How does a binder hold on to a surface where greasy side chains lie among charged ones, and where a strand offers backbone groups for hydrogen bonding? Covering the nonpolar parts is favorable, but any polar group that loses its water needs a new partner. That is the problem at this site on RelE, the mRNA-degrading toxin of a RelBE toxin-antitoxin system from Actinomycetota.

Here is the target: MSEERYELILTPPAIRAIQSALPESVAAAVVEFLTGALIENPHRVGKQLRRELGGIHSARRGTYRVLYRINEAQREVVVLRIEHRRDVYRPT

And here is our starting nanobody: QVQLQESGGGLVQPGSSLRLSCAASGFTFDRYTNHWVRQAPGKGPEWVSSISDDGSTTNYATSVKGRFSISRDNPSKTLYLQMNSLRPEDSAVYYCARIVRVLGYPSDLGLLYRGQGTQVTVSS

Residues are numbered sequentially along each chain, not by an antibody scheme. All structures and binding effects here are computed rather than measured, so they may be mistaken.

At the start, the binder's CDR3 loop lies against a target strand and the neighboring helices, while CDR1 and CDR2 add salt bridges. Each trial edits the best design so far, which we call the reference, and is judged against it.

We begin with L112V in CDR3, which is predicted to bind more weakly. In the reference, the binder's Leu112 rests against Ile18 on a target helix. The variant cannot be placed reliably, but valine is a carbon shorter and may simply fall short of that surface. We keep leucine.

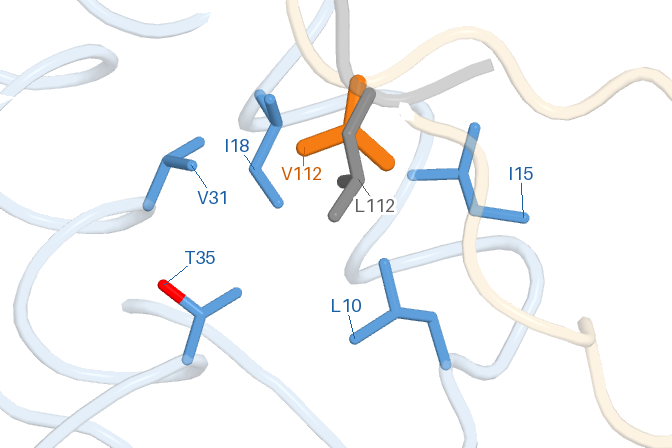
L112V near target Ile15, Ile18 and Val31, with the old side chain gray, the new one orange and target residues blue. Here and below, any dashes link polar atoms that lie close in one sampled model; the text counts only contacts that most of the models share.

Trial 2, G26H in CDR1, gives a predicted gain. Glycine and histidine both only graze the target's Glu32, so the contacts do not explain it. Replacing a flexible glycine might steady the loop, though that is a guess. The G26H design becomes the reference.

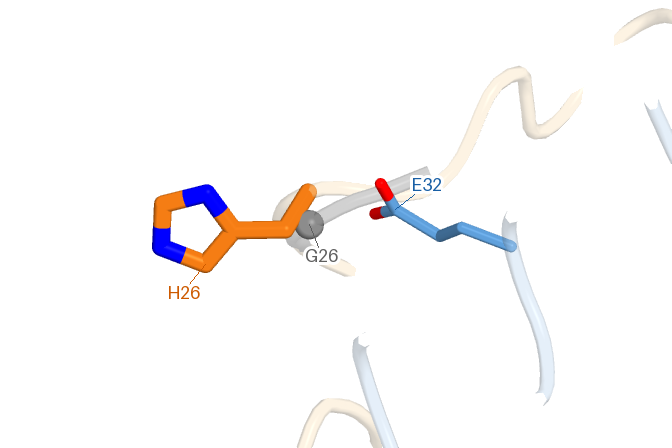
G26H beside target Glu32, with the old binder laid onto the new pose.

With L111F, trial 3 leaves predicted binding about the same. Binder residue 111 hydrogen-bonds to the target's Gln19 through its backbone, and phenylalanine preserves that bond. Elsewhere, binder Arg98 and Tyr113 gain hydrogen bonds to target Thr35 and the Ala28 backbone, respectively, and binder Val102 meets target Leu10. These extra contacts bring no clear advantage, and the edit is set aside.

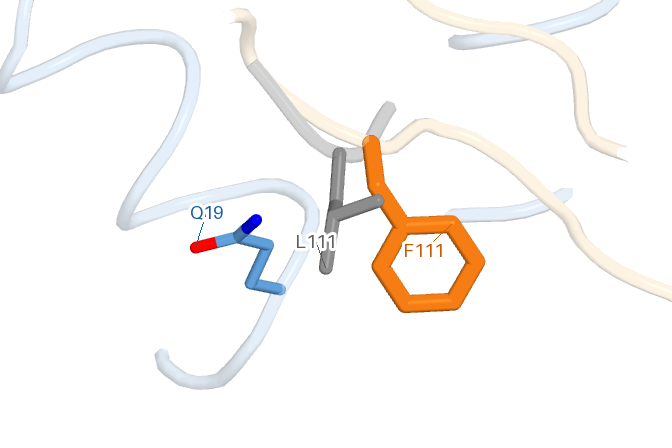
L111F next to target Gln19.

Trial 4 is R101M, and it is expected to hurt badly. The binder's Arg101 does several jobs along the target strand: it lies against Ile9, pairs its backbone with that of Leu10, and forms a salt bridge with nearby Glu76. Methionine is long and flexible too, but uncharged. We have no trustworthy structure for the variant, so the missing salt bridge is only a likely cause.

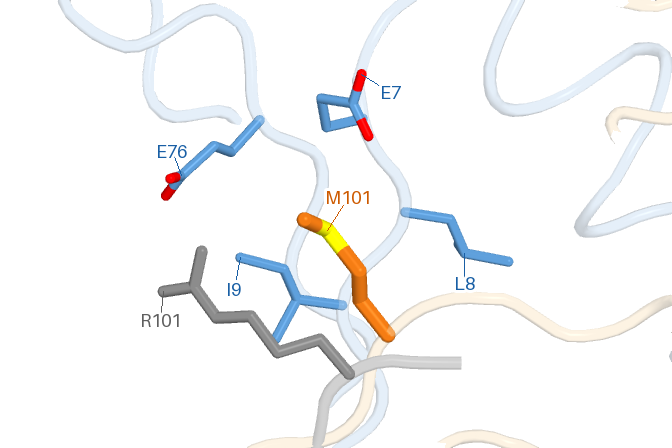
R101M with target Glu7, Leu8, Ile9 and Glu76.

The paired edit V102Y/Y113G, in trial 5, is expected to give a much weaker binder. Binder Val102 nestles among target Thr11, Pro12 and Ile15, and binder Tyr113 covers target Val31. Tyrosine may crowd the first spot, while glycine removes the whole side chain from the second. The new arrangement is uncertain, and we cannot divide the blame.

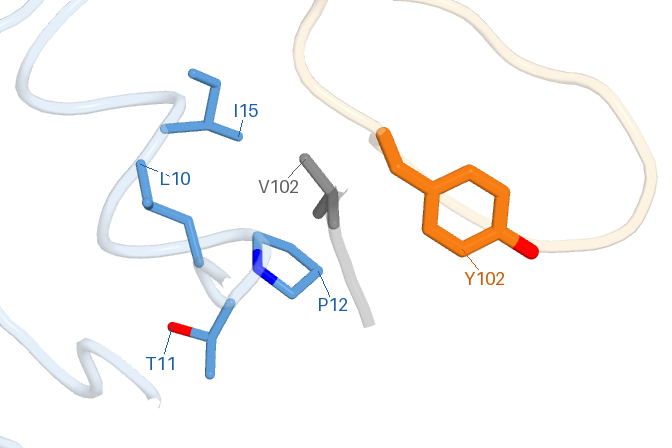
V102Y by target Thr11, Pro12 and Ile15, with the variant laid onto the earlier design's pose.

In trial 6, L111H brings a large predicted loss. Histidine could in principle make the same backbone bond to target Gln19, yet no dependable pose emerges. Since phenylalanine is tolerated here, a ring alone is unlikely to be the trouble. Histidine's polarity is the better suspect.

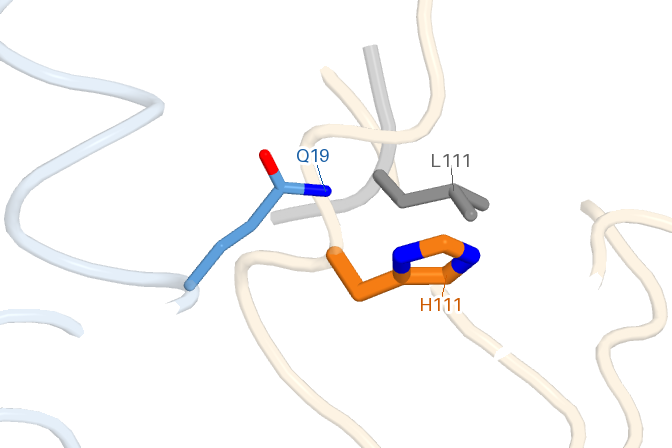
L111H alongside target Gln19.

Trial 7 makes V102S, which is predicted to bind far more weakly. This time the binder's valine changes on its own. Serine is smaller and polar, so it presumably gives up the nonpolar contact with target Pro12 and Ile15, although its own position is unresolved.

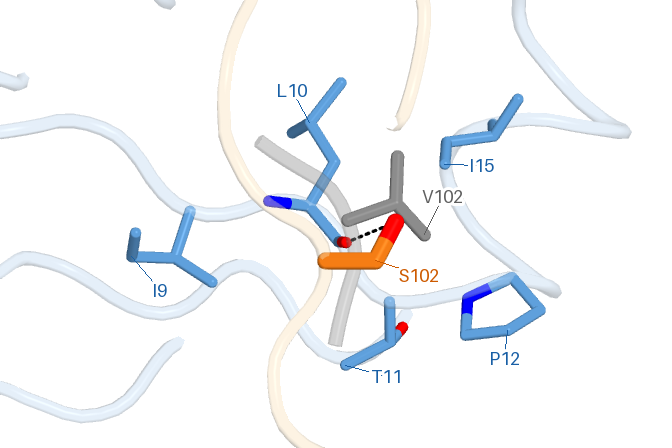
V102S among target Leu10, Thr11, Pro12 and Ile15.

What about V102I? Trial 8 gives a predicted loss, milder than with serine. Isoleucine keeps valine's branched, greasy character and adds a single carbon. Its contacts are uncertain, but the comparison suggests that the space by target Thr11, Pro12 and Ile15 selects for size as well as hydrophobicity. Valine stays.

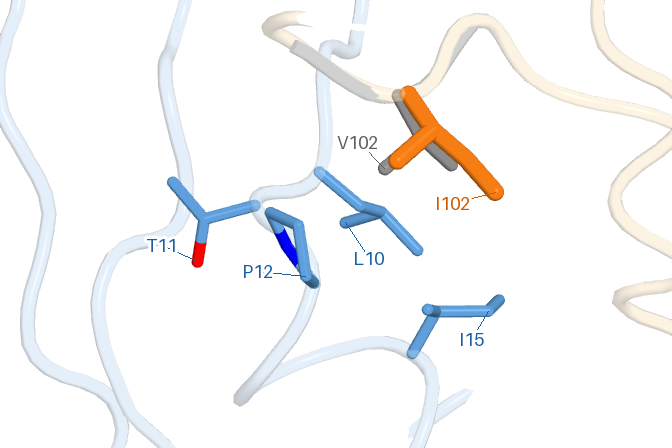
V102I with target Leu10, Thr11, Pro12 and Ile15.

For R101W, in trial 9, we expect a much weaker binder. Tryptophan offers plenty of surface to lay against target Ile9, but it is rigid and cannot replace arginine's salt bridge to target Glu76. With no settled pose, we can only infer that bulk is a poor substitute for charge.

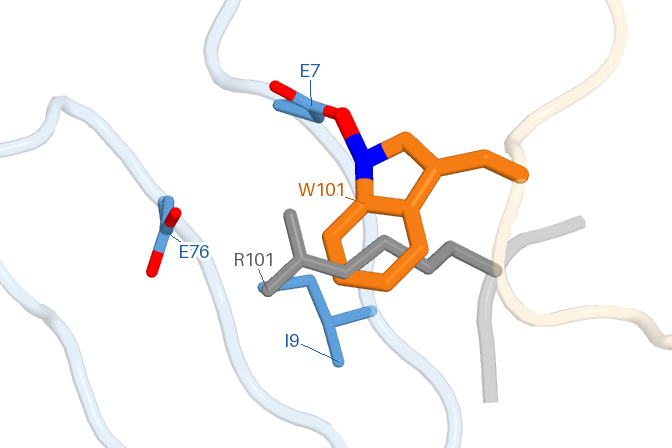
R101W near target Glu7, Ile9 and Glu76.

Trial 10, V100F, is expected to hurt a great deal. The binder's Val100 sits against Leu8 and Leu10 of the target strand. Phenylalanine is also nonpolar, so the likely difficulty is fitting its ring into valine's space, though the modelled complex is too uncertain to confirm a clash.

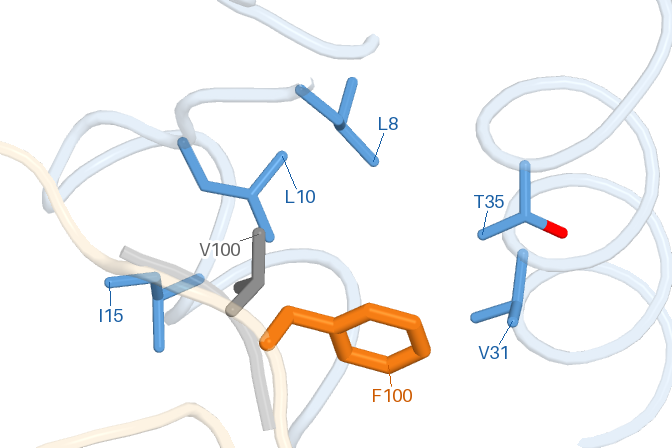
V100F amid target Leu8, Leu10, Ile15, Val31 and Thr35.

Next comes R101N in trial 11, with a large predicted loss. Asparagine can form hydrogen bonds, but it is short and neutral. Its placement is unclear, and it probably can neither stretch along target Ile9 nor reach Glu76 as arginine does.

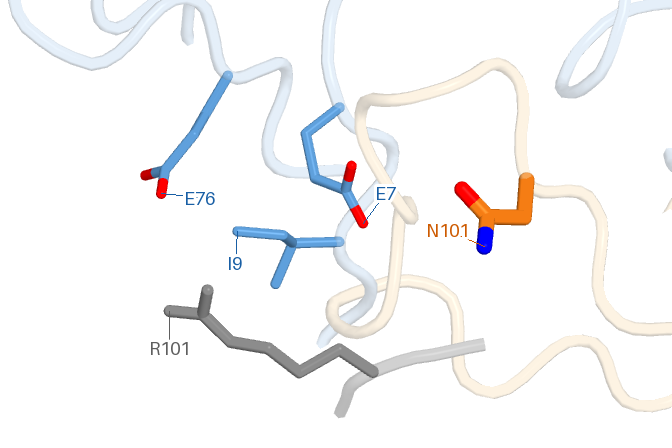
R101N with target Glu7, Ile9 and Glu76, the variant superimposed on the earlier design's pose.

In trial 12, R101L is predicted to bind much more weakly. Leucine might suit target Ile9, but it offers nothing to Glu76, and again no reliable complex results. Methionine, tryptophan, asparagine and leucine differ widely in shape, yet all lack a positive charge. That points to arginine's charged tip as the feature that matters.

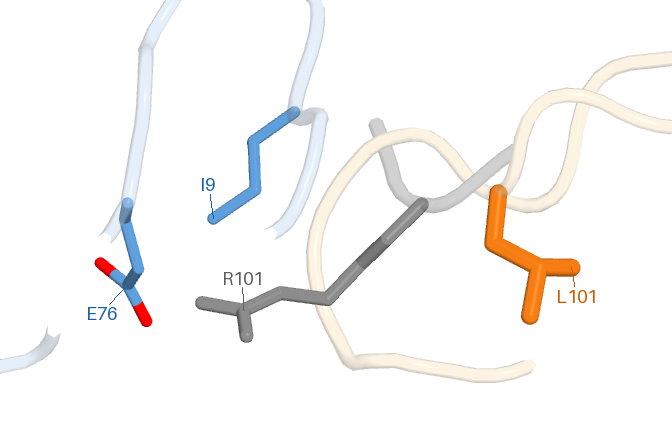
R101L by target Ile9 and Glu76, with the variant placed on the earlier design's pose.

Trial 13 tests L103F, and the predicted loss is large. Binder Leu103 touches target Ile9 and shares a backbone hydrogen bond with target Leu10. Such bonds need the two chains close and aligned, and a larger ring may disturb that. The variant's geometry is too doubtful to tell.

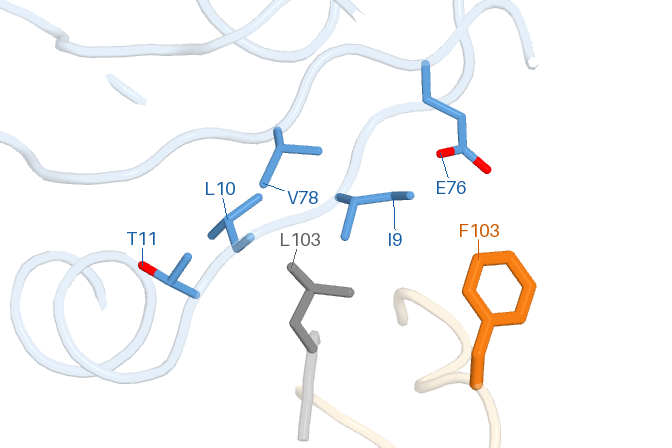
L103F near target Ile9, Leu10, Thr11 and Val78, the variant overlaid on the earlier design's pose.

L111D, in trial 14, is expected to be a far weaker binder. Leucine's only steady target contact is the backbone bond to Gln19, and we cannot say where aspartate ends up. Its charge might be unwelcome near target Glu24. But histidine also fares badly, so a preference for nonpolar side chains fits the position better.

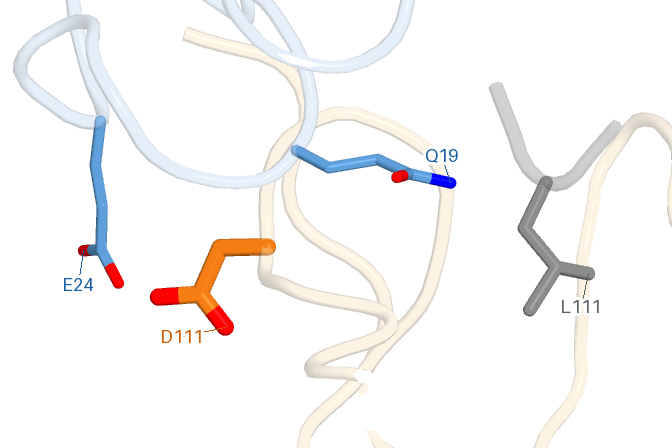
L111D with target Gln19 and Glu24, the variant laid onto the earlier design's pose.

Trial 15, R31Y/Y105V, comes out as a large predicted loss. In the reference, binder Arg31 in CDR1 forms a salt bridge with target Glu40, and binder Tyr105 in CDR3 rests on target Pro12. One edit removes the charge, and the other trades a broad ring for a short side chain. Either could be costly, but neither is tried alone and the variant has no reliable pose. The reference still carries only G26H.

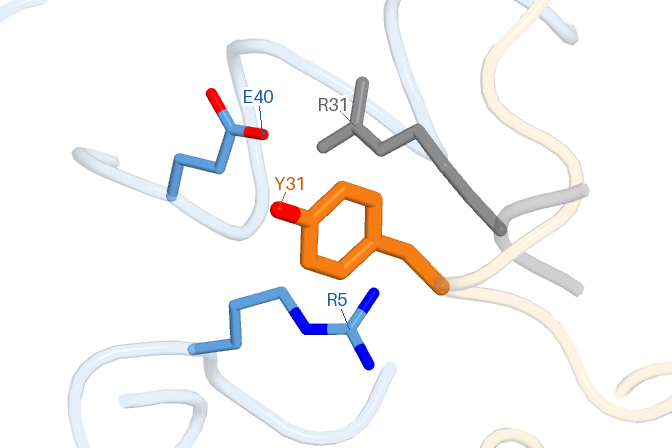
R31Y near target Arg5 and Glu40.

Trial 16 combines L109I/L111F, and the pair is predicted to bind much more tightly. Binder residue 109 has no lasting contact with the target before or after, and residue 111 keeps its backbone bond to target Gln19. The differences appear elsewhere. Binder Arg98 gains a salt bridge to target Glu32, and both hydrogen-bonds to and leans on target Thr35. Meanwhile, binder Arg31 loses its salt bridge to target Glu40, and binder Tyr32 stops packing against Thr35.

Perhaps the edits adjust how CDR3 sits. Recall that L111F alone makes little difference. L109I is untested alone, so we cannot tell whether it suffices or needs its partner. Both enter the reference.

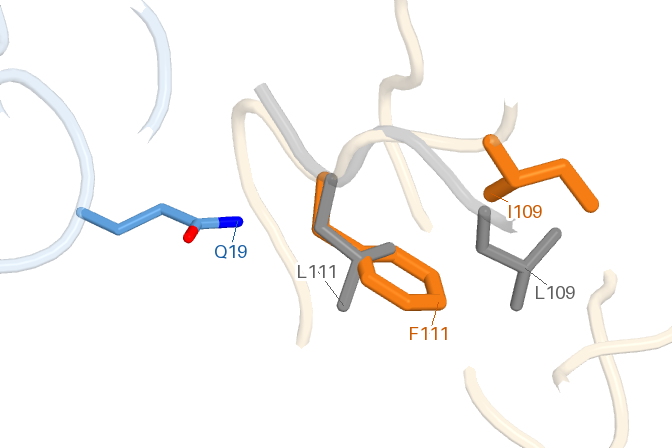
L109I/L111F with target Gln19.

In trial 17, N34M in CDR1 is expected to help. Neither asparagine nor methionine keeps a steady contact with the target, so the interface offers no direct explanation. A nonpolar side chain might sit better within the nanobody itself, but that is speculation. We keep the edit.

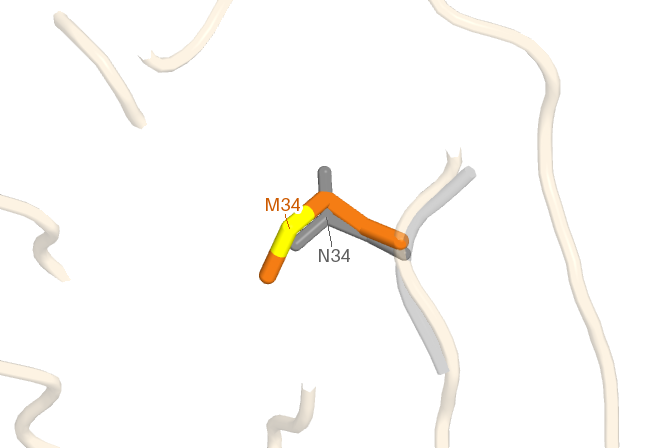
N34M in the binder, with no target residue close enough to be drawn.

That makes G26H/N34M/L109I/L111F the best design overall. Its interface is modelled with confidence, and it is predicted to bind far more tightly than the start.

Here is its sequence: QVQLQESGGGLVQPGSSLRLSCAASHFTFDRYTMHWVRQAPGKGPEWVSSISDDGSTTNYATSVKGRFSISRDNPSKTLYLQMNSLRPEDSAVYYCARIVRVLGYPSDIGFLYRGQGTQVTVSS

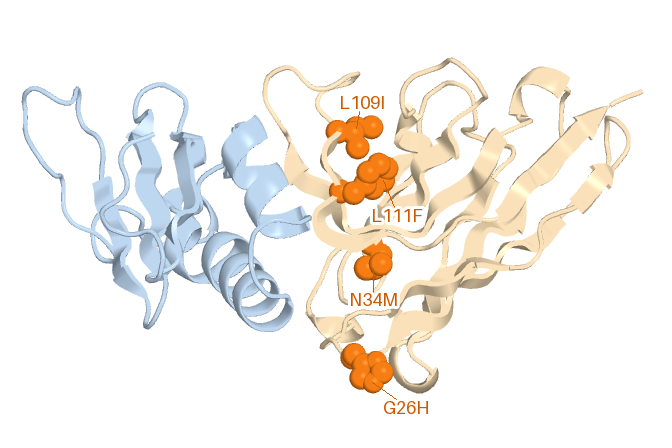
The whole final complex, with the target pale blue, the binder pale orange and the side chains that differ from the start as orange spheres.

So what does this target want from a binder? The predictions favor a CDR3 that pairs its backbone with target Leu10 through binder residues 101 and 103. They favor arginine at 101, which in the final model lies along target Ile9 and reaches both Glu7 and Glu76. Around it belong closely fitted aliphatic side chains: Val100 on target Leu8 and Leu10, Val102 by target Pro12 and Ile15, and Leu103 on target Ile9.

Toward the helices, the favored binder keeps Tyr105 on target Pro12, Leu112 and Tyr113 on target Val31, and Arg98 hydrogen-bonded to target Thr35. It pairs Ile109 with Phe111 and carries His26 and Met34, so positions with little direct contact deserve attention too. The predictions argue against neutral residues at 101, aromatic rings at 100 or 103, a larger or polar residue at 102, a shorter one at 112, and polar or charged side chains at 111.